# Side-chain replacements in a minibinder against a BLUF domain protein

The target is a BLUF domain-containing protein from Methylobacteriaceae, and the sequence used may represent a single domain of it. BLUF domains are flavin-based sensors of blue light.

Target sequence: MLHMLIPVQRQGPALMIHQLVYYSRNTVPGGDRAMLTNMREILSVSQRNNSRDGITGFLIFDKTHFVQILEGDRAKVTETYTRIARDSRHSAAAIINVRDVEARLFPNWTMGGAMRTPEVQEVYLQHGFGGPLEPSRLKSEQIIRLALDLQAFEVSRRQGQRLAS

Starting binder, 91 residues: MDIFDALKKAIEDVDPEEREYFNEMLDEFEKIFNAYKEAKENGDPDEVKEKLKEALFAELFLLTRFMQYVNLDDDYKDRFFDMLEEELFDD

Here is the predicted structure of the unmutated complex.
């Protein structure tokens, strides 16, 4: 046997990164107690094995919607979205776009989200978002560009906190 | 063991760079949380307490994303959120 393991074919396509962008409505009414409940429900969504499954992304928590970008292996991203869609039966999820990309845009999960606060409002304004996001009217490219700038803002903010401590 | 120290112990096996980042997030959250409790005890104006809560929720959101990422044990998550519920709301 001249070959212990011979690929059946030349490499299948290089593993592309599956990128899924979806939104759901923030349907829990009320003030600060609802906000805490929403955050606790984010934890209850089954994202078991994200670290082991190599899933990264970015979550935008806007006043009226959650908008999320998931990146990783296609089978793993699909499985994760399916669990999220089942768990969000109170705030129906809808896919904006799905595509394959050559590299992750949001590789660091620890920087993987932003809540819309007055501190970051200027970033939203620079992207033309003066009011609440309307994800059903947005293209994924607009969401990706906003998320990249929110990620950059958060990186700068965290570095400032480290230097001040 | 208070909950903040317990959370730091709960992630001691996480990659050191990620652990350091989580600990910094948690320290910032604790600082704001203590400032909020002091503002409540001192009878500070509502505007001050609301600004502190706003900052607290912004940090909580980031902390929650990290807890999902490392798949933090449910007992620690529940203890932490139960404590927040008790301290932020008096019912």
């Amino acid at each position: 046997m001249l070959h212990m393991l011979i690929p059946v074919q030349r490499q299948g396509p290089a593993l592309m990164i599956h990128q899924l962008v979806y939104y759901s409505r923030n349907t829990v009414p009320g003030g600060d107690r609802a906000m805490l409940t929403n955050m606790r429900e984010i934890l209850s969504v089954s994202q078991r094995n994200n670290s082991r499954d190599g899933i990264t992304g970015f979550l935008i928590f806007d006043k009226t919607h959650f908008v999320q970008i998931l990146e990783g292996d296609r089978a793993k991203v699909t499985e994760t979205y399916t669990r999220i869609a089942r768990d969000s039966r109170h705030s129906a999820a809808a896919i904006i776009n799905v595509r394959d990309v050559e590299a992750r845009l949001f590789p660091n999960w620890t920087m993987g989200g932003a809540m819309r606060t007055p501190e970051v409002q200027e970033v939203y304004l620079q992207h033309g978002f003066g009011g609440p996001l309307e994800p059903s009217r947005l293209k994924s490219e607009q969401i990706i560009r906003l998320a990249l700038d929110l990620q950059a803002f958060e990186v700068s903010r965290r570095q400032g906190q480290r230097l001040a401590s | 063991m208070d909950i903040f120290d317990a959370l730091k112990k709960a992630i001691e096996d996480v990659d050191p760079e990620e652990r350091e980042y989580f600990n910094e997030m948690l320290d910032e959250f604790e600082k704001i949380f203590n400032a909020y409790k002091e503002a409540k005890e001192n009878g500070d104006p509502d505007e001050v307490k609301e600004k502190l809560k706003e900052a607290l929720f912004a940090e909580l959101f980031l902390l929650t994303r990290f807890m999902q990422y490392v798949n933090l044990d449910d007992d620690y998550k529940d203890r932490f959120f139960d404590m927040l519920e008790e301290e932020l709301f008096d019912d």

The target's site spans a helical stretch from Asp32 to Ser51, strand residues Leu59, Phe61 and Gly113 to Met115, a loop bearing Trp109 and Thr110, and a helix bearing Arg157, Arg158 and Arg162. The binder meets it with helices 2, 3 and 4 and its tail.

Every structure and binding effect described here is predicted by computation, not measured. Each trial makes replacements in the running best, initially the starting binder, and is compared with it.

## Helices 3 and 4 and the binder's tail

Trial 1 puts tyrosine in place of Ala58, phenylalanine in place of Tyr69, asparagine in place of Asp78 and proline in place of Glu85. Carrying these, the binder is predicted to be greatly impaired in binding. No reliable pose emerges. The binder's Asp78 and Glu85 had formed salt bridges with target Arg40 and Arg33, which neutral residues cannot keep. Proline may also disrupt helix 4, and tyrosine may crowd the spot where alanine grazed target Met115, but these effects cannot be separated.

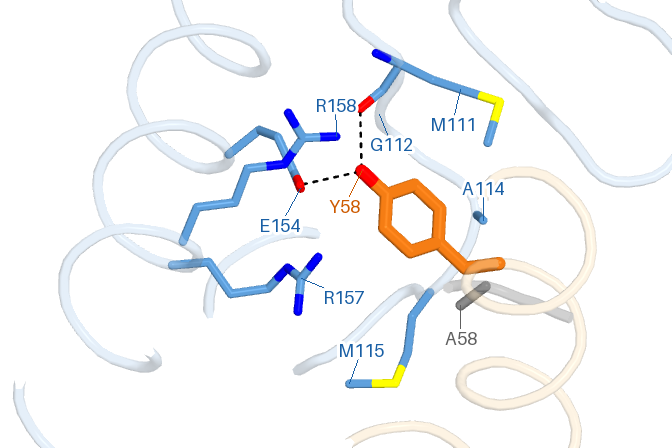
Tyrosine in place of binder Ala58 near target Met115 and Arg157, with the old side chain gray, the new one orange and target residues blue. Throughout, dashed lines are the polar contacts of just the one model drawn; the text follows the consensus of the predictions, so the two can differ.

Trial 2 puts threonine in place of Asp91, and the predicted binding verdict is roughly steady. The binder's terminal aspartate has no lasting contact, and threonine only brushes target Arg33, so little seems to depend on this side chain. The starting binder is retained.

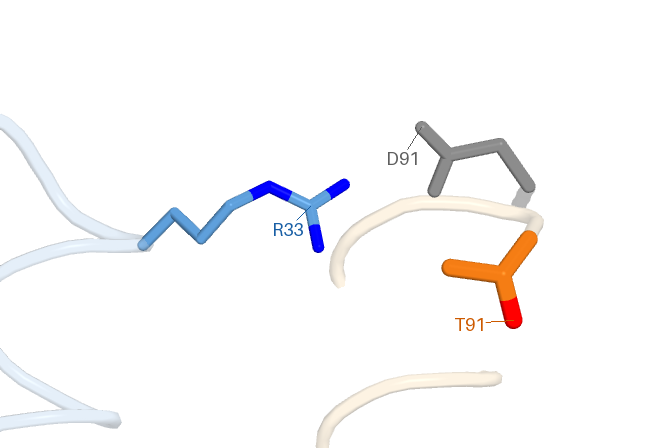
Threonine in place of binder Asp91, with target Arg33.

Trial 3 combines threonine in place of Glu28, glutamate in place of Phe66, arginine in place of Leu84 and tyrosine in place of Phe89. For this variant, predicted binding deteriorates sharply. The pose shifts, binder position 28 leaves target Gln161, and positions 84 and 89 both leave target Leu36. The binder's Glu66 trades packing on target Thr110 for a salt bridge with Arg158, and its Tyr89 hydrogen-bonds to the backbone of target Asp32. These polar gains apparently cannot repay the lost packing.

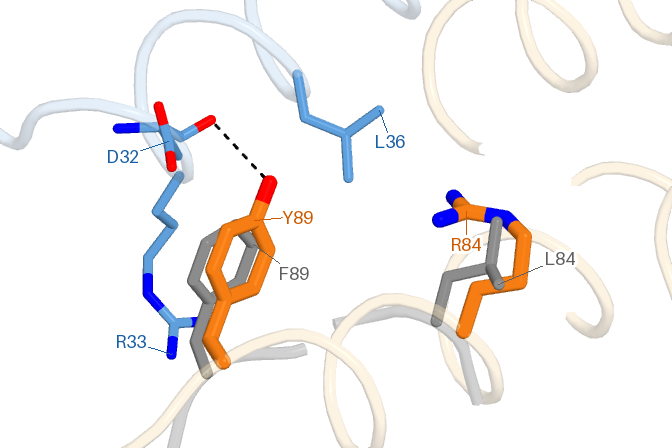
Tyrosine in place of binder Phe89 and arginine in place of Leu84 by target Asp32, Arg33 and Leu36, with the old binder laid onto the new pose.

## The hydrophobic centre and its flanks

Trial 4 puts tyrosine in place of the binder's Phe61, and the model estimates that this greatly diminishes binding. Phenylalanine sits among the target's Ile42, Leu59, Phe61 and Gly113 to Met115, whereas the variant finds no dependable pose. Only a hydroxyl is added, which suggests a snug, nonpolar pocket with neither room nor a hydrogen-bonding partner for it.

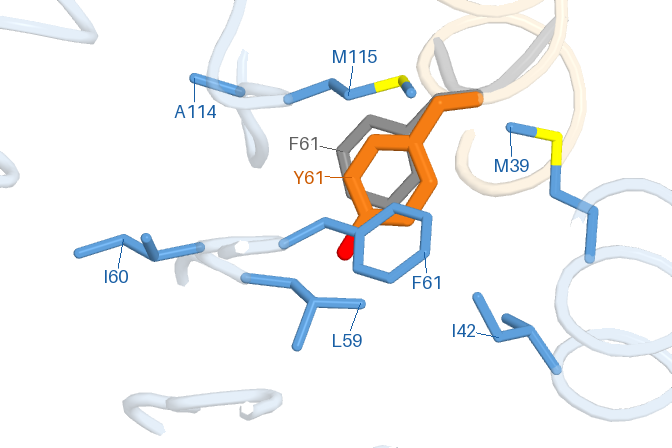
Tyrosine in place of binder Phe61 among target Ile42, Leu59, Phe61 and Met115, with the variant laid onto the earlier pose.

Trial 5 puts glutamine in place of Phe81, leaving the binder impaired in predicted binding. The ring covers target Leu36, Met39, Arg40 and Leu43, while glutamine reaches only Leu36 and Arg40. The salt bridge from binder Asp82 to target Arg40 also disappears. A slimmer, polar side chain probably covers this greasy helix face too poorly.

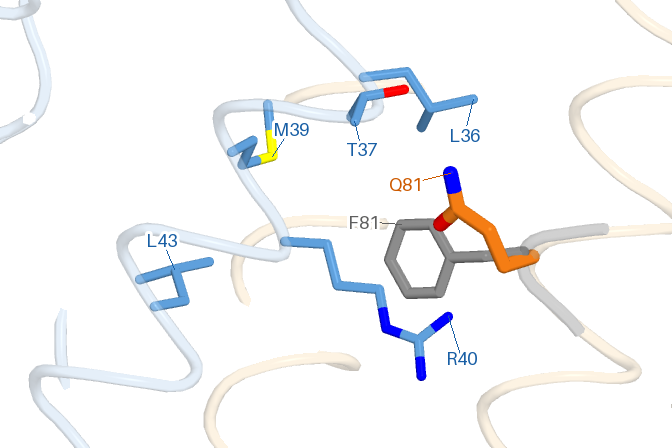
Glutamine in place of binder Phe81, with target Leu36, Met39, Arg40 and Leu43.

Trial 6 combines lysine in place of Glu54, asparagine in place of Arg65, serine in place of Asp82 and tyrosine in place of Phe89. The computed verdict is much worsened binding, with no trustworthy pose. The binder's Arg65 had packed on target Leu59 and Trp109 and hydrogen-bonded to the backbone of Gly112, a reach asparagine probably lacks. Serine also forfeits the salt bridge to target Arg40, so the cause remains open.

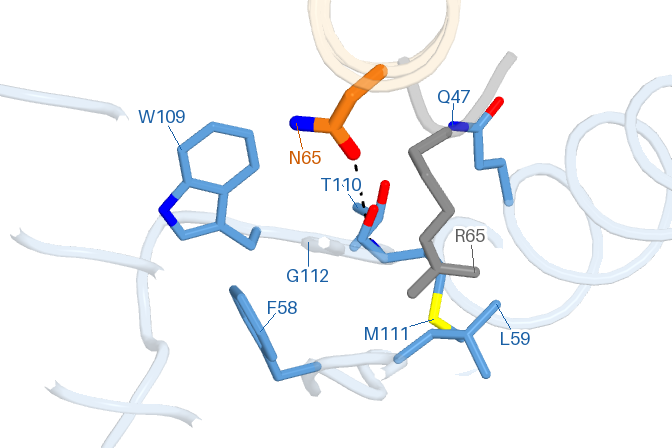
Asparagine in place of binder Arg65, with target Leu59, Trp109 and Gly112.

Trial 7 combines phenylalanine in place of Tyr21, tyrosine in place of Glu50, isoleucine in place of Leu62 and threonine in place of Asp78. For this variant, modelled binding persists about unchanged. The binder's Phe21 and Ile62 both pack on target Arg158. Removing binder Glu50 ends a like-charge approach to target Asp32, while removing Asp78 costs the salt bridge to target Arg40. Gains and losses may cancel, and the set is not kept.

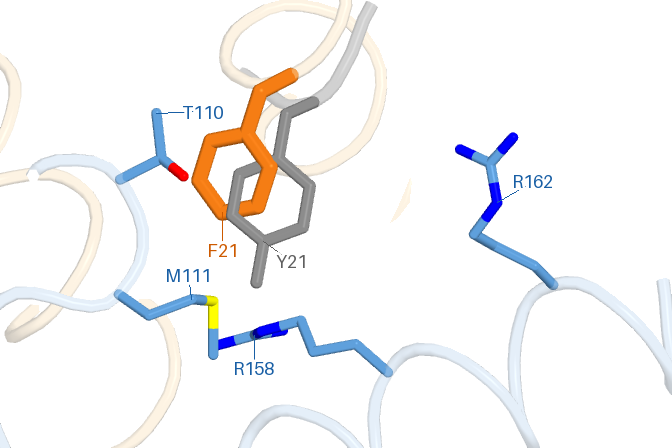
Phenylalanine in place of binder Tyr21, with target Thr110, Met111, Arg158 and Arg162.

Trial 8 puts tyrosine in place of Leu62, which the model estimates makes little difference to binding. Leucine makes only glancing contacts, and tyrosine packs on target Glu154, while binder Thr64 loses target Ile42. The position appears to have spare room but little to gain from filling it, and leucine stays.

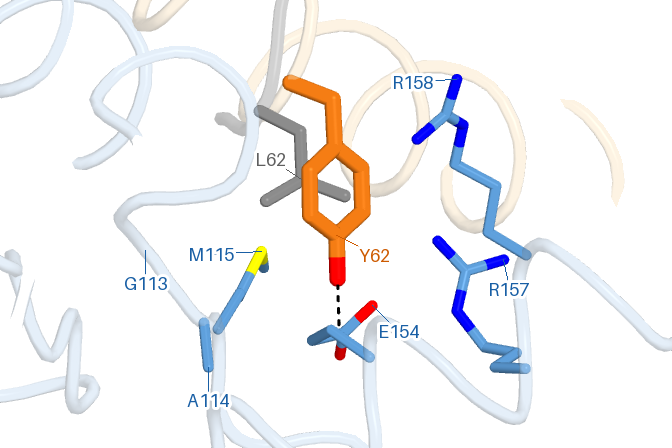
Tyrosine in place of binder Leu62, with target Glu154, Arg157 and Arg158.

## Helix 3 along the target's helix and loop

Trial 9 combines valine in place of Leu60, histidine in place of Arg65, tyrosine in place of Asn71 and alanine in place of Phe81. So altered, the binder is predicted to be severely impaired in binding. No credible pose remains. The binder's Leu60 and Phe81 both packed on target Met39, and shrinking them plausibly hollows out the interface, although the other replacements may contribute.

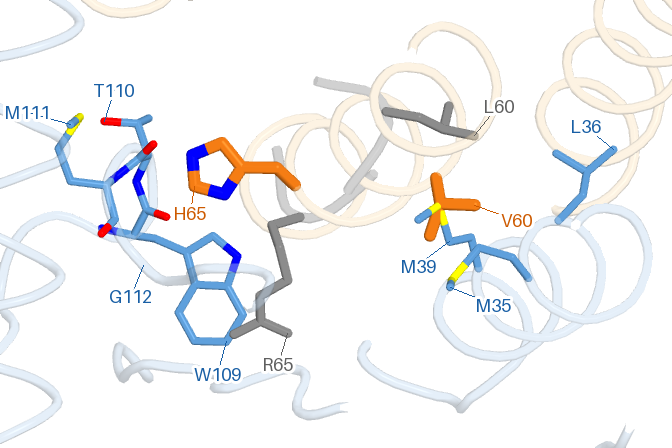
Histidine in place of binder Arg65 and valine in place of Leu60 near target Trp109 and Met39, with the variant laid onto the earlier pose.

Trial 10 puts tryptophan in place of Arg65, and the predicted verdict is worsened binding. Arginine's packing and hydrogen bonds around target Leu59, Trp109 and Gly112 vanish, and tryptophan merely skims target Glu154. The pose shifts, separating binder Phe61 from target Leu59. The rigid indole is probably too bulky for the space arginine occupies.

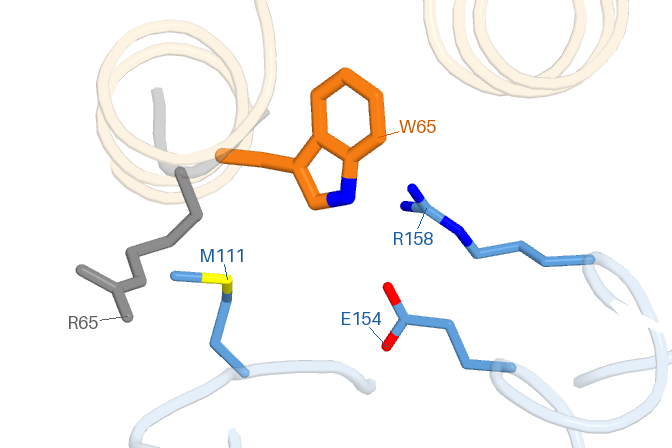
Tryptophan in place of binder Arg65 near target Met111, Glu154 and Arg158, with the old binder laid onto the new pose.

Trial 11 puts serine in place of the binder's Leu60. For this variant, binding is expected to deteriorate greatly, and the model cannot place the binder with confidence. Leucine's packing on target Met39 looks modest, but it adjoins the pocket that holds binder Phe61. A small polar residue likely leaves a gap in that nonpolar centre.

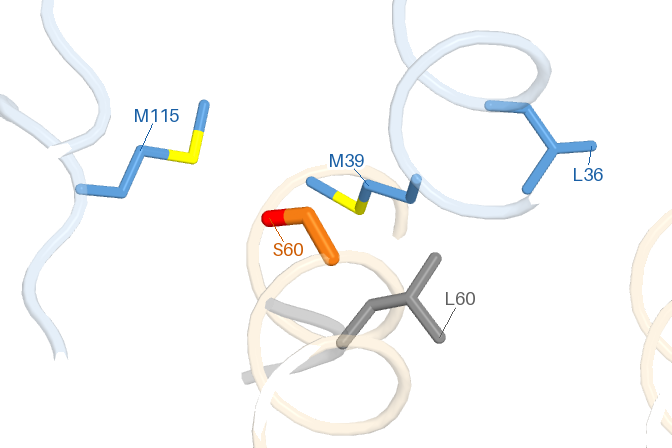
Serine in place of binder Leu60 near target Leu36, Met39 and Met115, with the variant laid onto the earlier pose.

Trial 12 combines serine in place of Met67, valine in place of Gln68, leucine in place of Tyr69 and tryptophan in place of Glu85. The model estimates greatly diminished binding and yields no firm pose. The binder's Met67 and Gln68 had packed on target Leu43, with Gln68 also hydrogen-bonding to the backbone of Ile42, and its Tyr69 had rested on target Ser51 and Trp109. Smaller residues may undo this patch, but the salt bridge to target Arg33 is removed too.

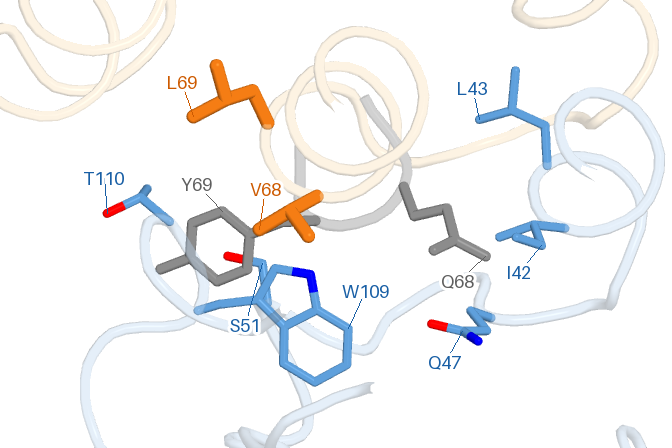
Valine in place of binder Gln68 and leucine in place of Tyr69 near target Ile42, Leu43, Ser51 and Trp109, with the variant laid onto the earlier pose.

Trial 13 combines threonine in place of Glu24, methionine in place of Phe57, tyrosine in place of Phe81 and proline in place of Glu85. Carrying these, the binder is heavily impaired in computed binding and lacks a convincing pose. The glutamates had paired with target Arg162 and Arg33, and binder Phe57 had spread across target Met35, Leu36, Met39 and Met115. Lost charge pairs, the missing ring and a helix-breaking proline are all possible causes.

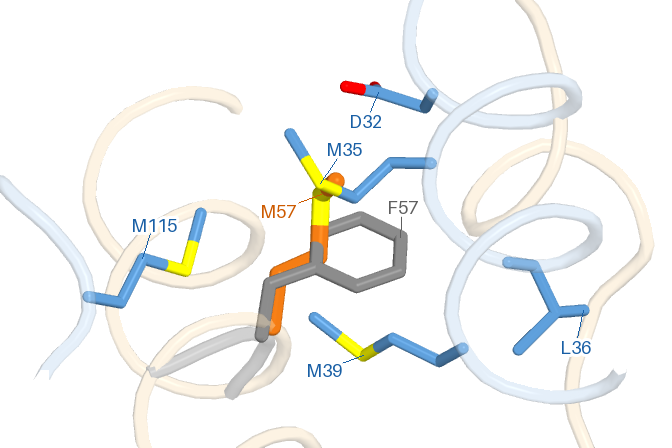
Methionine in place of binder Phe57 by target Met35, Leu36, Met39 and Met115, with the variant laid onto the earlier pose.

## The centre and its charged rim

Trial 14 combines serine in place of Glu54, arginine in place of Glu59, leucine in place of Arg65 and tryptophan in place of Phe81. The predicted verdict is greatly improved binding, and this variant becomes the running best. The binder's Leu65 gives up arginine's hydrogen bonds and packs on target Leu43 and Gln47, and its Phe61 gains Leu43 as well. Binder Arg59 forms a salt bridge with target Glu119 despite lying close to the like-charged Arg157, which now pairs with binder Glu28. The binder's Trp81 packs on target Leu36 and Arg40, and its Ser54 hardly meets the target. Better nonpolar packing and rearranged charge pairs plausibly help, but no replacement can be credited alone.

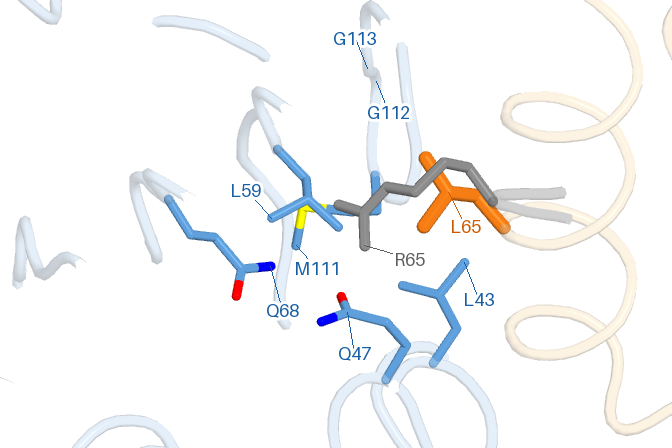
Leucine in place of binder Arg65, with target Leu43, Gln47 and Leu59.

Trial 15 combines aspartate in place of Glu28, asparagine in place of Ser54, alanine in place of Arg59 and phenylalanine in place of Tyr69. For this variant, predicted binding deteriorates sharply. The binder adopts a different pose, with positions 28, 54 and 59 making no stable contact and position 69 moving from target Ser51 and Thr110 to Arg158. The lost salt bridges to target Arg157 and Glu119 may have helped orient the binder.

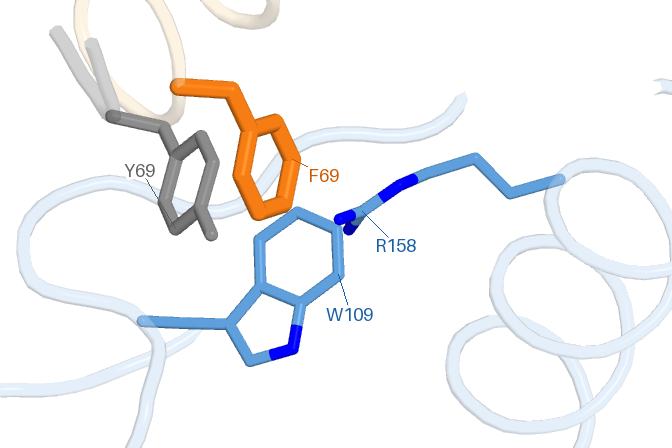
Phenylalanine in place of binder Tyr69 with target Trp109 and Arg158, the old binder laid onto the new pose.

Trial 16 combines valine in place of Glu20, tyrosine in place of Glu28, glutamate in place of Lys53 and leucine in place of Phe61. The model estimates that these greatly diminish binding. In a shifted pose, the binder's Leu61 no longer reaches target Met39, Leu59 or Phe61, suggesting an underfilled pocket. Its Glu53 faces target Asp32 with like charge where lysine made a salt bridge, and its Tyr28 loses target Arg157. The shares of the loss are unresolved.

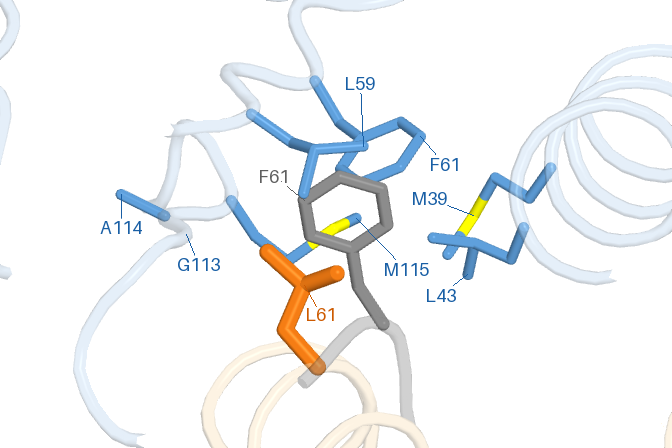
Leucine in place of binder Phe61, with target Met39, Leu43, Leu59, Phe61 and Met115.

## Helix 2 beside the target's loop

Trial 17 puts glutamate in place of Tyr21. Carrying it, the binder is improved in predicted binding and becomes the running best. Tyrosine packs on target Trp109 and Arg158, whereas glutamate hydrogen-bonds to Thr110 and forms a salt bridge with Arg158. A carboxylate appears to suit this polar, positive edge better than a ring does.

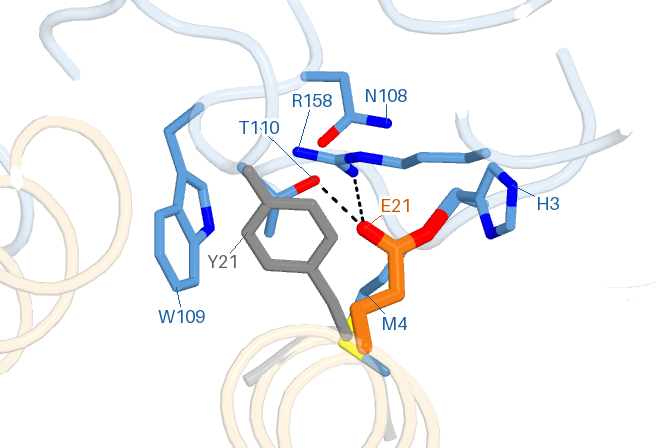
Glutamate in place of binder Tyr21, with target Trp109, Thr110 and Arg158.

Trial 18 puts methionine in place of Glu21, and the computed verdict is much worsened binding, without a reliable pose. Methionine can reproduce neither the salt bridge to target Arg158 nor glutamate's hydrogen bonding with Thr110. Tyrosine and phenylalanine support a pose here without a charge, however, so those losses do not fully explain the drop.

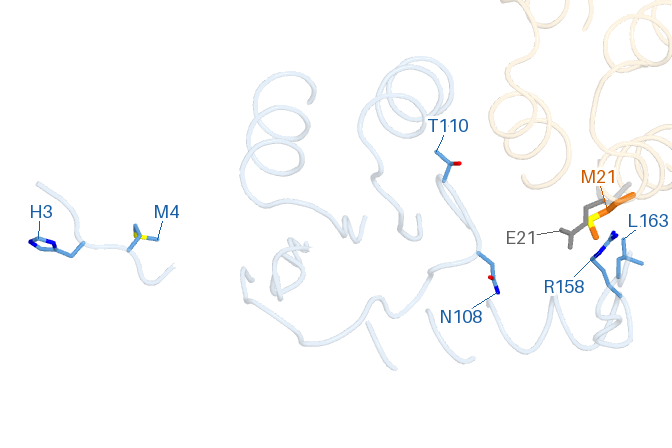
Methionine in place of binder Glu21, with target Thr110 and Arg158.

## The overall interface

The best design is that of trial 17, which carries Glu21, Ser54, Arg59, Leu65 and Trp81. It is predicted to bind far better than the starting binder, and its interface is modelled with confidence.

Final binder: MDIFDALKKAIEDVDPEEREEFNEMLDEFEKIFNAYKEAKENGDPDEVKEKLKSALFARLFLLTLFMQYVNLDDDYKDRFWDMLEEELFDD

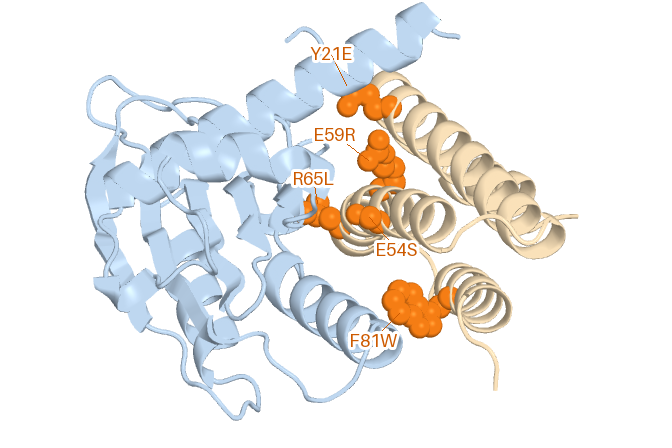
The final complex, with the target pale blue, the binder pale orange and the side chains that differ from the start as orange spheres.

The predictions favor a closely fitted nonpolar centre. The clearest preferences are phenylalanine at binder position 61, in the pocket by target Leu59 and Phe61, and leucine at 60, against target Met39. A large aromatic at binder position 81 suits target Leu36 and Met39. The binder's Phe57, Leu65, Gln68, Tyr69 and Phe89 extend the packing, although they are tested only in combinations.

At the rim, the predictions favor complementary charge, most directly glutamate at binder position 21 beside target Thr110 and Arg158. The binder's Glu24, Glu28, Asp78 and Glu85 also meet target arginines, while its Lys53 and Arg59 pair with target Asp32 and Glu119. Binder positions 62 and 91 appear tolerant. The predictions argue against a hydroxyl on the ring at binder position 61, smaller polar residues at 60 or 81, tryptophan at 65 and methionine at 21.